How can a small two-helix binder hold a surface that is part greasy and part charged? The site on this target, an unannotated protein from Actinomycetota, mixes leucines and isoleucines with acidic and polar groups across helices, strands and loops. A binder must cover the hydrocarbon without stranding the charges. All structures and outcomes here are computed, so real binding may differ.

Target: MRTGRRLAVDVGKVRIGIAICDREAILSSPLDAIARLSSASESVTSIAQLADTHGVIEVYVGDPLSLSGKETDSTNDARLFASELSKALSVPVRMIDERLTTVSASAKLRASGINAKDSKSIIDSASAVEILESALSYEKISGLAPGNLVGDSVGA

Starting binder: SEEEAKKLEEILDELKVARLIIYIAIYIVYKAKGYNPYDPEVEALREIAEELRDLKEKVFREWQKLQ

This is the structural model for those sequences.
Amino acid sequence: MRTGRRLAVDVGKVRIGIAICDREAILSSPLDAIARLSSASESVTSIAQLADTHGVIEVYVGDPLSLSGKETDSTNDARLFASELSKALSVPVRMIDERLTTVSASAKLRASGINAKDSKSIIDSASAVEILESALSYEKISGLAPGNLVGDSVGA
Amino acid sequence: SEEEAKKLEEILDELKVARLIIYIAIYIVYKAKGYNPYDPEVEALREIAEELRDLKEKVFREWQKLQ
Repeated sequence: MRTGRRLAVDVGKVRIGIAICDREAILSSPLDAIARLSSASESVTSIAQLADTHGVIEVYVGDPLSLSGKETDSTNDARLFASELSKALSVPVRMIDERLTTVSASAKLRASGINAKDSKSIIDSASAVEILESALSYEKISGLAPGNLVGDSVGA
Repeated sequence: SEEEAKKLEEILDELKVARLIIYIAIYIVYKAKGYNPYDPEVEALREIAEELRDLKEKVFREWQKLQ
């Protein structure tokens, strides 16, 4: 298991969920979700600044495939976001399979009467915690970097 | 069968929701315990999350057999 913080993002239509781990990669915790802005560059810049501030070594983006593994509109959106993010960062960006971590569960929690006013940002980031935990679990078991590398993340 | 596959999809969705609830609980305890990832209560909750992940993966494999 490599030393260093990782950041994970769950790219939604309205909001982007965010999670981060400690330097020893023991525990993933949610950060406040951010609004998905009409300009992708503003959201990408915010996440890139957050990653730089925390000195993360790698960033994970959820890959929202259908349960059968087929690409959807959400898949294309998330992959485009990850591509832009990799251009803005000097550390690798990787896509993490989300079939078992879907954002739809957050919507079900919200619909069940959990008050979005008091905990909305953390609930919106809970799926990002799941993405990050999945990535860390893979690396712990395999000794390999998780998911699929997005382009060349080394500086522009 | 199609009916069996739909039941497994519902179980997968319920397990996804259960894991989200556990991660919210983990964060609440983690924060209350001074951000200590080695706190016994944090570790106990993480073990429950891992068991739910293992169960979710098994249910997914059963769903795959019906495709």

Each mutant is made from the best design so far and compared with it. All substitutions are in the binder.

## Mutant 1: K16P

K16, in the first helix, hydrogen-bonds to the backbone of target R99 and lies against target L100. Is K16P harmful or helpful?

Result: Harmful, the model predicts. No reliable binding pose emerges. Proline cannot make lysine's hydrogen bond and probably distorts the helix.

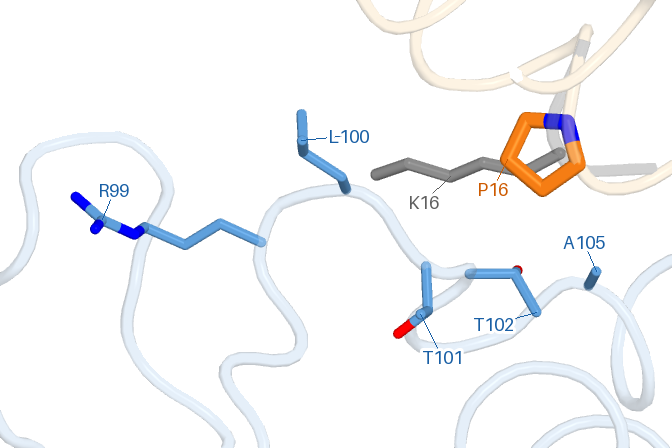
Close-up of K16P with target R99, L100, T101, T102 and A105, showing the old side chain in gray, the new in orange and the target in blue. Dashes in these pictures mark polar contacts in a single prediction; the text goes by what most predictions agree on, which may be fewer bonds.

## Mutant 2: P37K

P37, in the loop between the helices, rests on target I26 and L27. Gain, loss or no change from P37K?

Result: A predicted gain, and P37K is kept. Lysine retains both contacts and adds salt bridges to target D22 and E24. Its hydrocarbon stem and positive tip seem to suit this greasy, acidic loop.

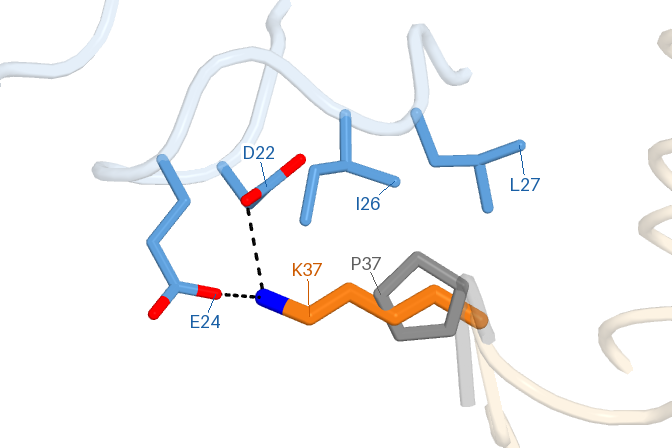
P37K with target D22, E24, I26 and L27.

## Mutant 3: V42A and R53K

In the second helix, V42 grazes target L27 and R53 meets target S137. Are V42A and R53K bad news for binding?

Result: Yes, predicted binding suffers. K53 still reaches S137, but A42 has no lasting contact, and binder R46 stops packing against target I26 and L27. Looser coverage of that loop may be the cost, though either substitution could be responsible.

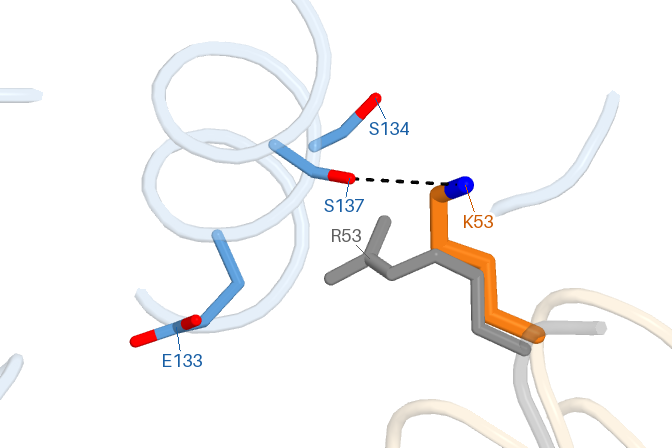
R53K with target E133, S134 and S137.

## Mutant 4: R19M

R19, in the first helix, forms a salt bridge with target E130. If we introduce R19M, does binding go down?

Result: No, it is predicted to rise, and R19M is kept. Methionine only brushes E130, while binder L20 gains target T102 and binder I24 gains target A126. Other contacts are lost, so the reason is unclear, but this salt bridge appears dispensable.

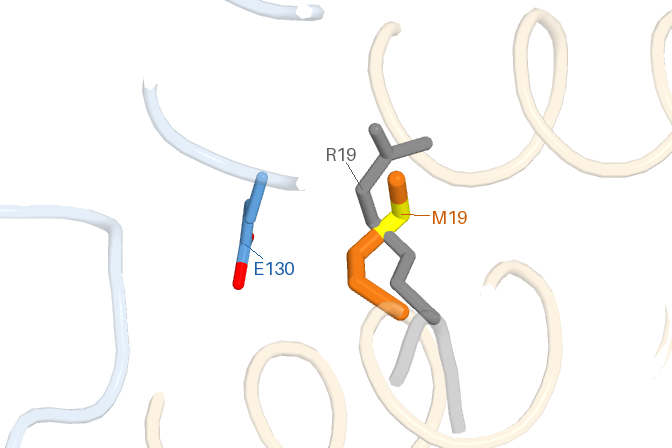
R19M with target E130.

## Mutant 5: V42M and K56Q

V42 skims target L27. K56, in the second helix, touches target L100, hydrogen-bonds to its backbone and pairs with target E130. Are V42M and K56Q harmful or helpful?

Result: Harmful, by prediction. M42 settles against L27 and Q56 keeps the L100 contacts, but the salt bridge goes, as does binder R46's hold on target I26. With R19 already gone, the charge at 56 may matter, though it is not tested alone.

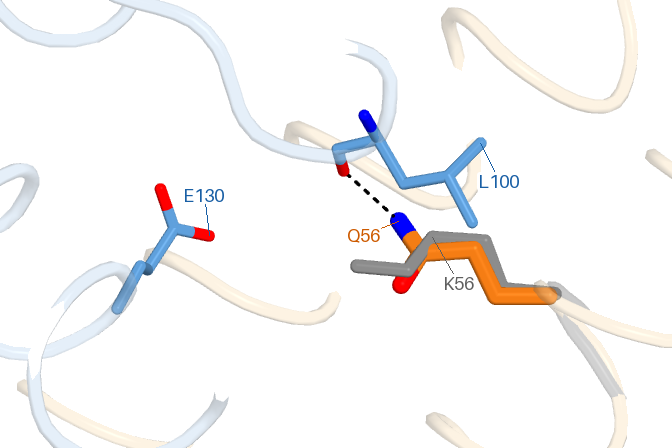
K56Q with target L100 and E130.

## Mutant 6: Y27A and Y30L

Late in the first helix, Y27 covers target S29, P30 and I122, and Y30 leans on target L27. Gain, loss or no change from Y27A and Y30L?

Result: A large predicted loss. A27 still meets P30 and I122 but loses S29, while L30 stays on L27. Removing both rings probably leaves this patch poorly filled.

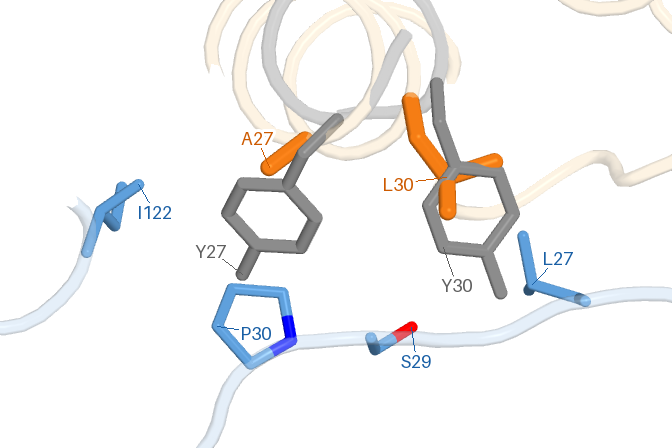
Y27A and Y30L with target L27, S29, P30 and I122.

## Mutant 7: I21N and K37E

I21, in the first helix, lightly touches target L109 and I114. K37 meets target I26 and pairs with target D22 and E24. Are I21N and K37E bad news for binding?

Result: Yes, predicted binding suffers badly, and the model finds no dependable pose. Glutamate would face two acids, and asparagine would put a polar group beside hydrocarbon. Either could contribute.

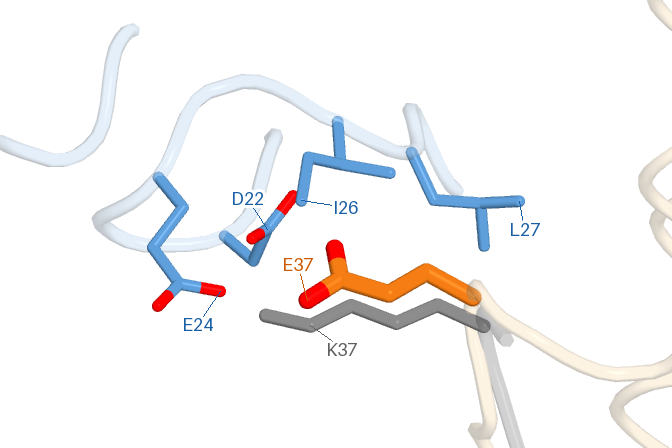
K37E overlaid on the earlier design's pose, with target D22, E24, I26 and L27.

## Mutant 8: M19S and A25I

M19 brushes target E130, while A25, also in the first helix, has no lasting target contact. If we introduce M19S and A25I, does binding go down?

Result: No, it goes up in the model, and both are kept. S19 hydrogen-bonds to E130, and binder L12 gains target L100. I25 stays off the target. The hydrogen bond may help, but so might an effect of I25 within the binder.

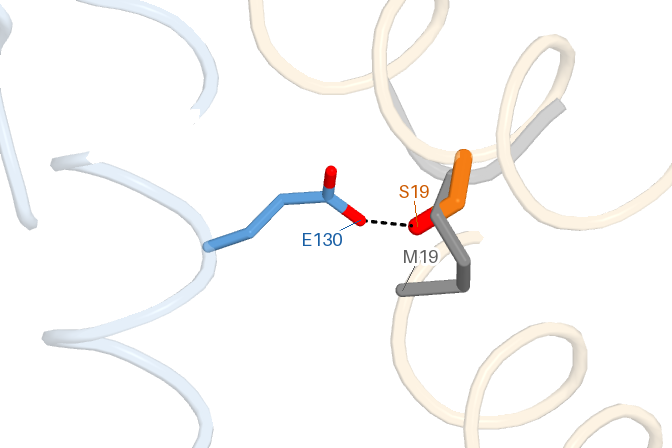
M19S with target E130.

## Mutant 9: Y38F and R46K

Y38, in the loop, and R46, in the second helix, both touch target I26, and R46 hydrogen-bonds to its backbone. Are Y38F and R46K harmful or helpful?

Result: Harmful, according to the prediction. F38 stays on I26, and K46 keeps the hydrogen bond while shifting its packing to target L27. These small changes do not explain the loss.

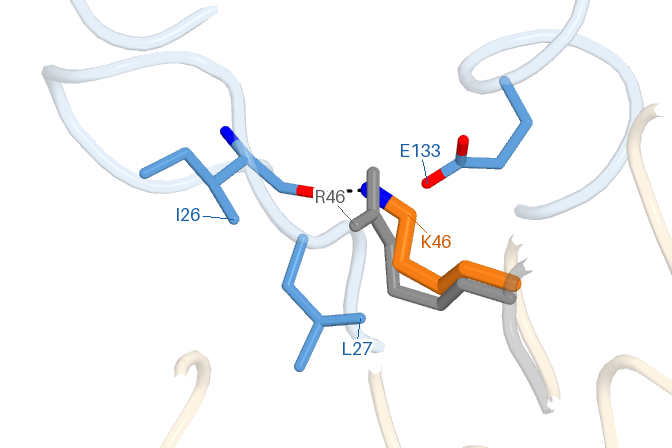
R46K with target I26, L27 and E133.

## Mutant 10: Y23F

Y23, in the first helix, lies across target V129, E130 and E133. Gain, loss or no change from Y23F?

Result: Essentially no predicted change, so Y23 stays. Phenylalanine keeps all three contacts, suggesting that the ring matters more than its hydroxyl.

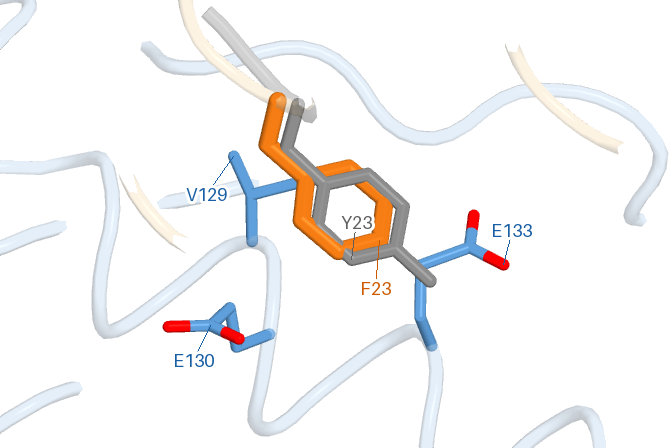
Y23F with target V129, E130 and E133.

## Mutant 11: L12F and R46Y

L12, in the first helix, sits against target L67 and L100. R46 touches target I26 and bonds to its backbone. Are L12F and R46Y bad news for binding?

Result: Yes, modelled binding falls. F12 adds target R99. Y46 leaves I26 for target L27 and E133, hydrogen-bonding to E133 and the backbone of target S28. Binder I24 loses target L109. The new rings may shift the fit unfavorably despite their added contacts.

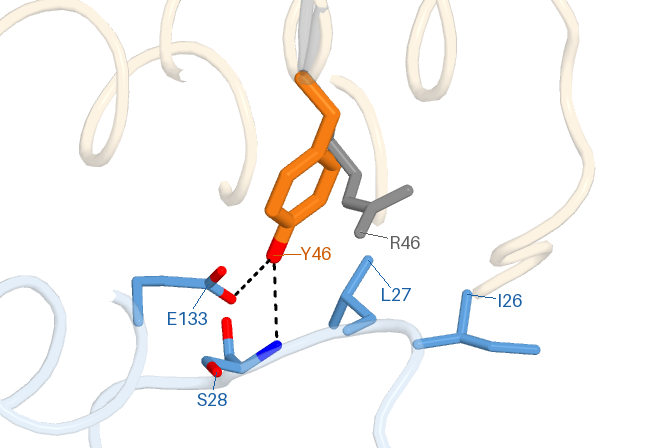
R46Y with target I26, L27, S28 and E133.

## Mutant 12: I24V

I24, in the first helix, nestles against target L109 and A126. If we introduce I24V, does binding go down?

Result: No, it is expected to hold steady, and I24 stays. Valine keeps L109 and trades A126 for target I114 and I122. This hydrophobic patch seems to accept either branched side chain.

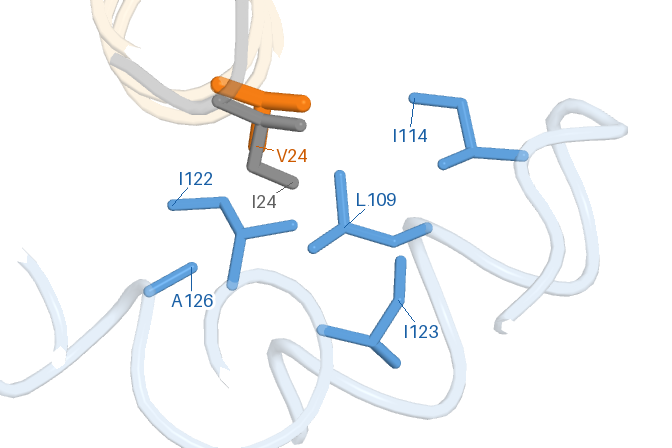
I24V with target L109, I114, I122, I123 and A126.

## Mutant 13: K37E

K37 touches target I26 and forms salt bridges with target D22 and E24. Is K37E on its own harmful or helpful?

Result: Very harmful, the model predicts. E37 has no lasting target contact, and binder S19 and I24 lose contacts too. Repulsion from the acidic loop is the likely cause, and could by itself account for mutant 7.

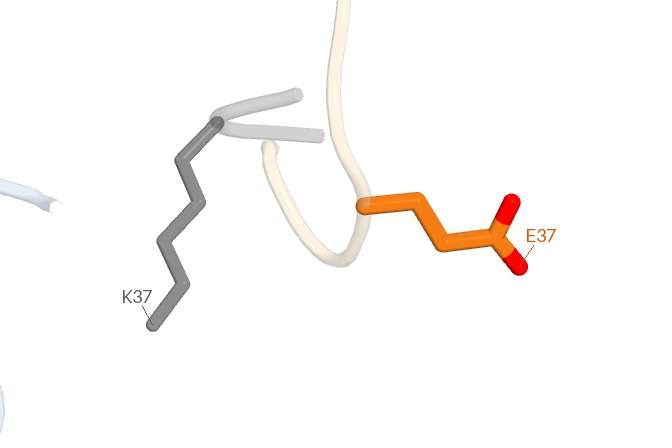
K37E, with the earlier binder overlaid on the mutant's pose.

## Mutant 14: Y27R

Y27 spans target S29, P30 and I122. Gain, loss or no change from Y27R?

Result: A predicted loss. Arginine hydrogen-bonds to S29 and still reaches P30 and I122. A flexible, charged chain probably covers these nonpolar residues less well than a ring, consistent with mutant 6.

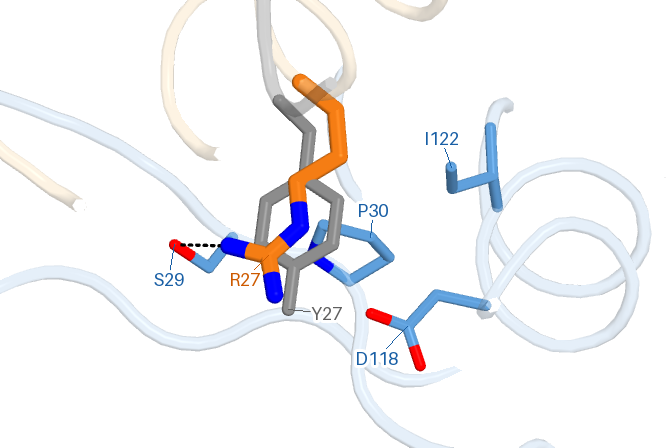
Y27R with target S29, P30, D118 and I122.

## Mutant 15: K16A and L20V

K16 bonds to the backbone of target R99 and touches target L100. One turn along, L20 meets target L109 and A126. Are K16A and L20V bad news for binding?

Result: Yes, computed binding weakens. A16 loses the hydrogen bond and only skims target L100, T101 and T102. V20 keeps leucine's partners and adds target A105. Shortening both side chains probably loosens the fit.

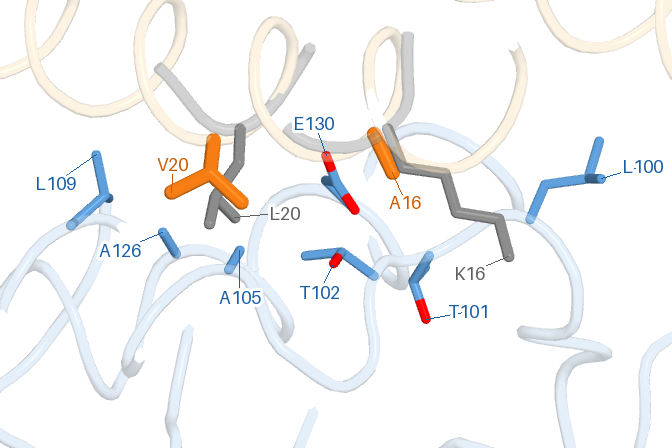
L20V and K16A with target L100, T101, T102, A105, L109, A126 and E130.

## Mutant 16: L12I and Y23A

L12 contacts target L67 and L100, and Y23 covers target V129, E130 and E133. If we introduce L12I and Y23A, does binding go down?

Result: Yes, it is predicted to drop sharply, with no trustworthy pose. Losing the ring at 23 is the more drastic change and a plausible cause, but L12I may contribute.

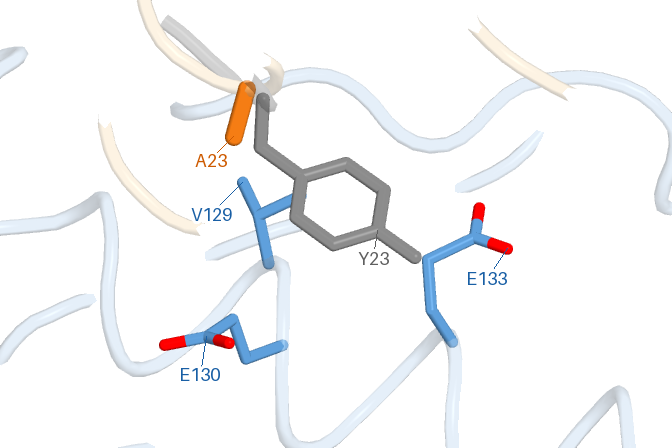
Y23A overlaid on the earlier design's pose, with target V129, E130 and E133.

## Mutant 17: K16S and I24S

K16 engages target R99 and L100, while I24 rests on target L109 and A126. Are K16S and I24S harmful or helpful?

Result: Severely harmful, by prediction. S16 touches only target T102, and S24 just grazes target I122. Small polar side chains likely leave hydrophobic surface uncovered at both places.

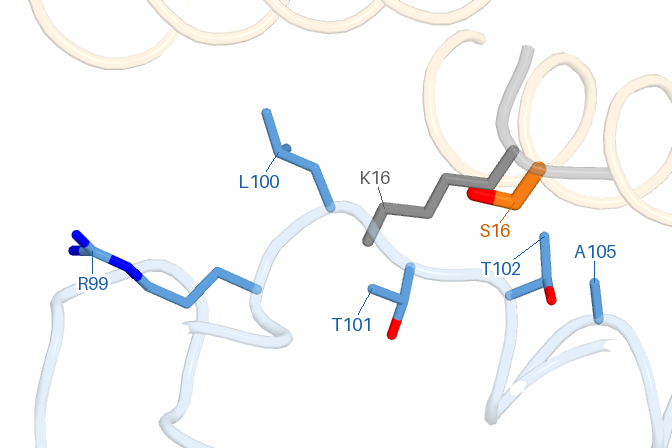
K16S with target R99, L100, T101, T102 and A105.

## Mutant 18: E41L and K58E

E41 and K58, both in the second helix, make no lasting target contact. Gain, loss or no change from E41L and K58E?

Result: No real change is predicted, and neither is kept. Both new residues also stay clear of the target, which probably explains the tolerance.

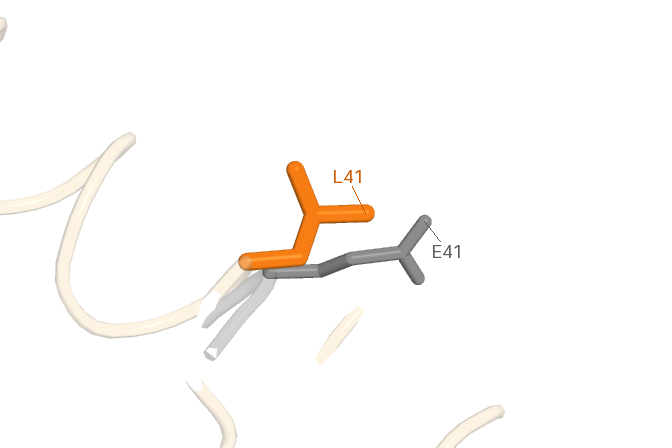
E41L, with no target residue near enough to draw.

## Mutant 19: K16Y and F60M

K16 bonds to the backbone of target R99 and touches target L100. F60, in the second helix, sits on target L67 and L100. Are K16Y and F60M bad news for binding?

Result: No, good news: predicted binding rises, and both are kept. Y16 gives up the hydrogen bond but spans target L100, A105 and E130, while M60 meets L67 and R99. Binder D13 and Y23 gain hydrogen bonds to target T101 and E130 respectively, as binder S19 and K56 each lose one. Tyrosine may fill space that alanine and serine leave open, though F60M could share the credit.

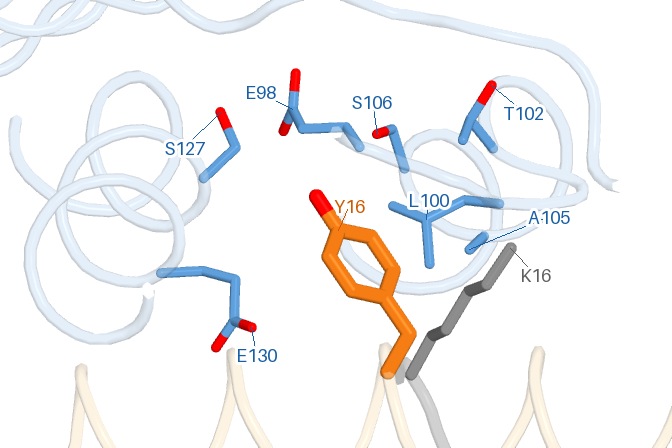
K16Y with target E98, L100, T102, A105, S106, S127 and E130.

## What this target asks of a binder

The best design overall is mutant 19, carrying K16Y, R19S, A25I, P37K and F60M. It has a confidently modelled interface and is predicted to bind far better than the starting design.

Final binder: SEEEAKKLEEILDELYVASLIIYIIIYIVYKAKGYNKYDPEVEALREIAEELRDLKEKVMREWQKLQ

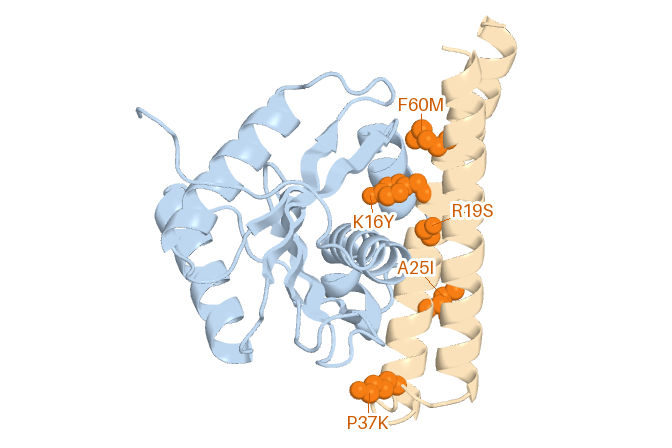
The final complex, with the target pale blue, the binder pale orange and side chains that differ from the start as orange spheres.

The predictions favor a hydrophobic face along the binder's first helix. L20, I21 and I24 cover the patch around target L109, with valine also accepted at 24. Position 23 suits an aromatic ring over target V129, E130 and E133, and position 27 prefers tyrosine to arginine over target P30 and I122. Near target L67 and L100, the favored combination is tyrosine at 16 and methionine at 60, flanked by L12 and W63.

Charge is favored selectively. The clearest case is lysine at 37, facing target D22 and E24, whereas position 19 does better without its arginine. R46 on the backbone of target I26 and K56 beside target E130 look worth retaining, though both were changed only in double mutants.

The predictions argue against an acid at 37, proline at 16, and shrinking the side chains that cover the target, as in the double mutants with alanine or serine at 16, 23, 24 or 27.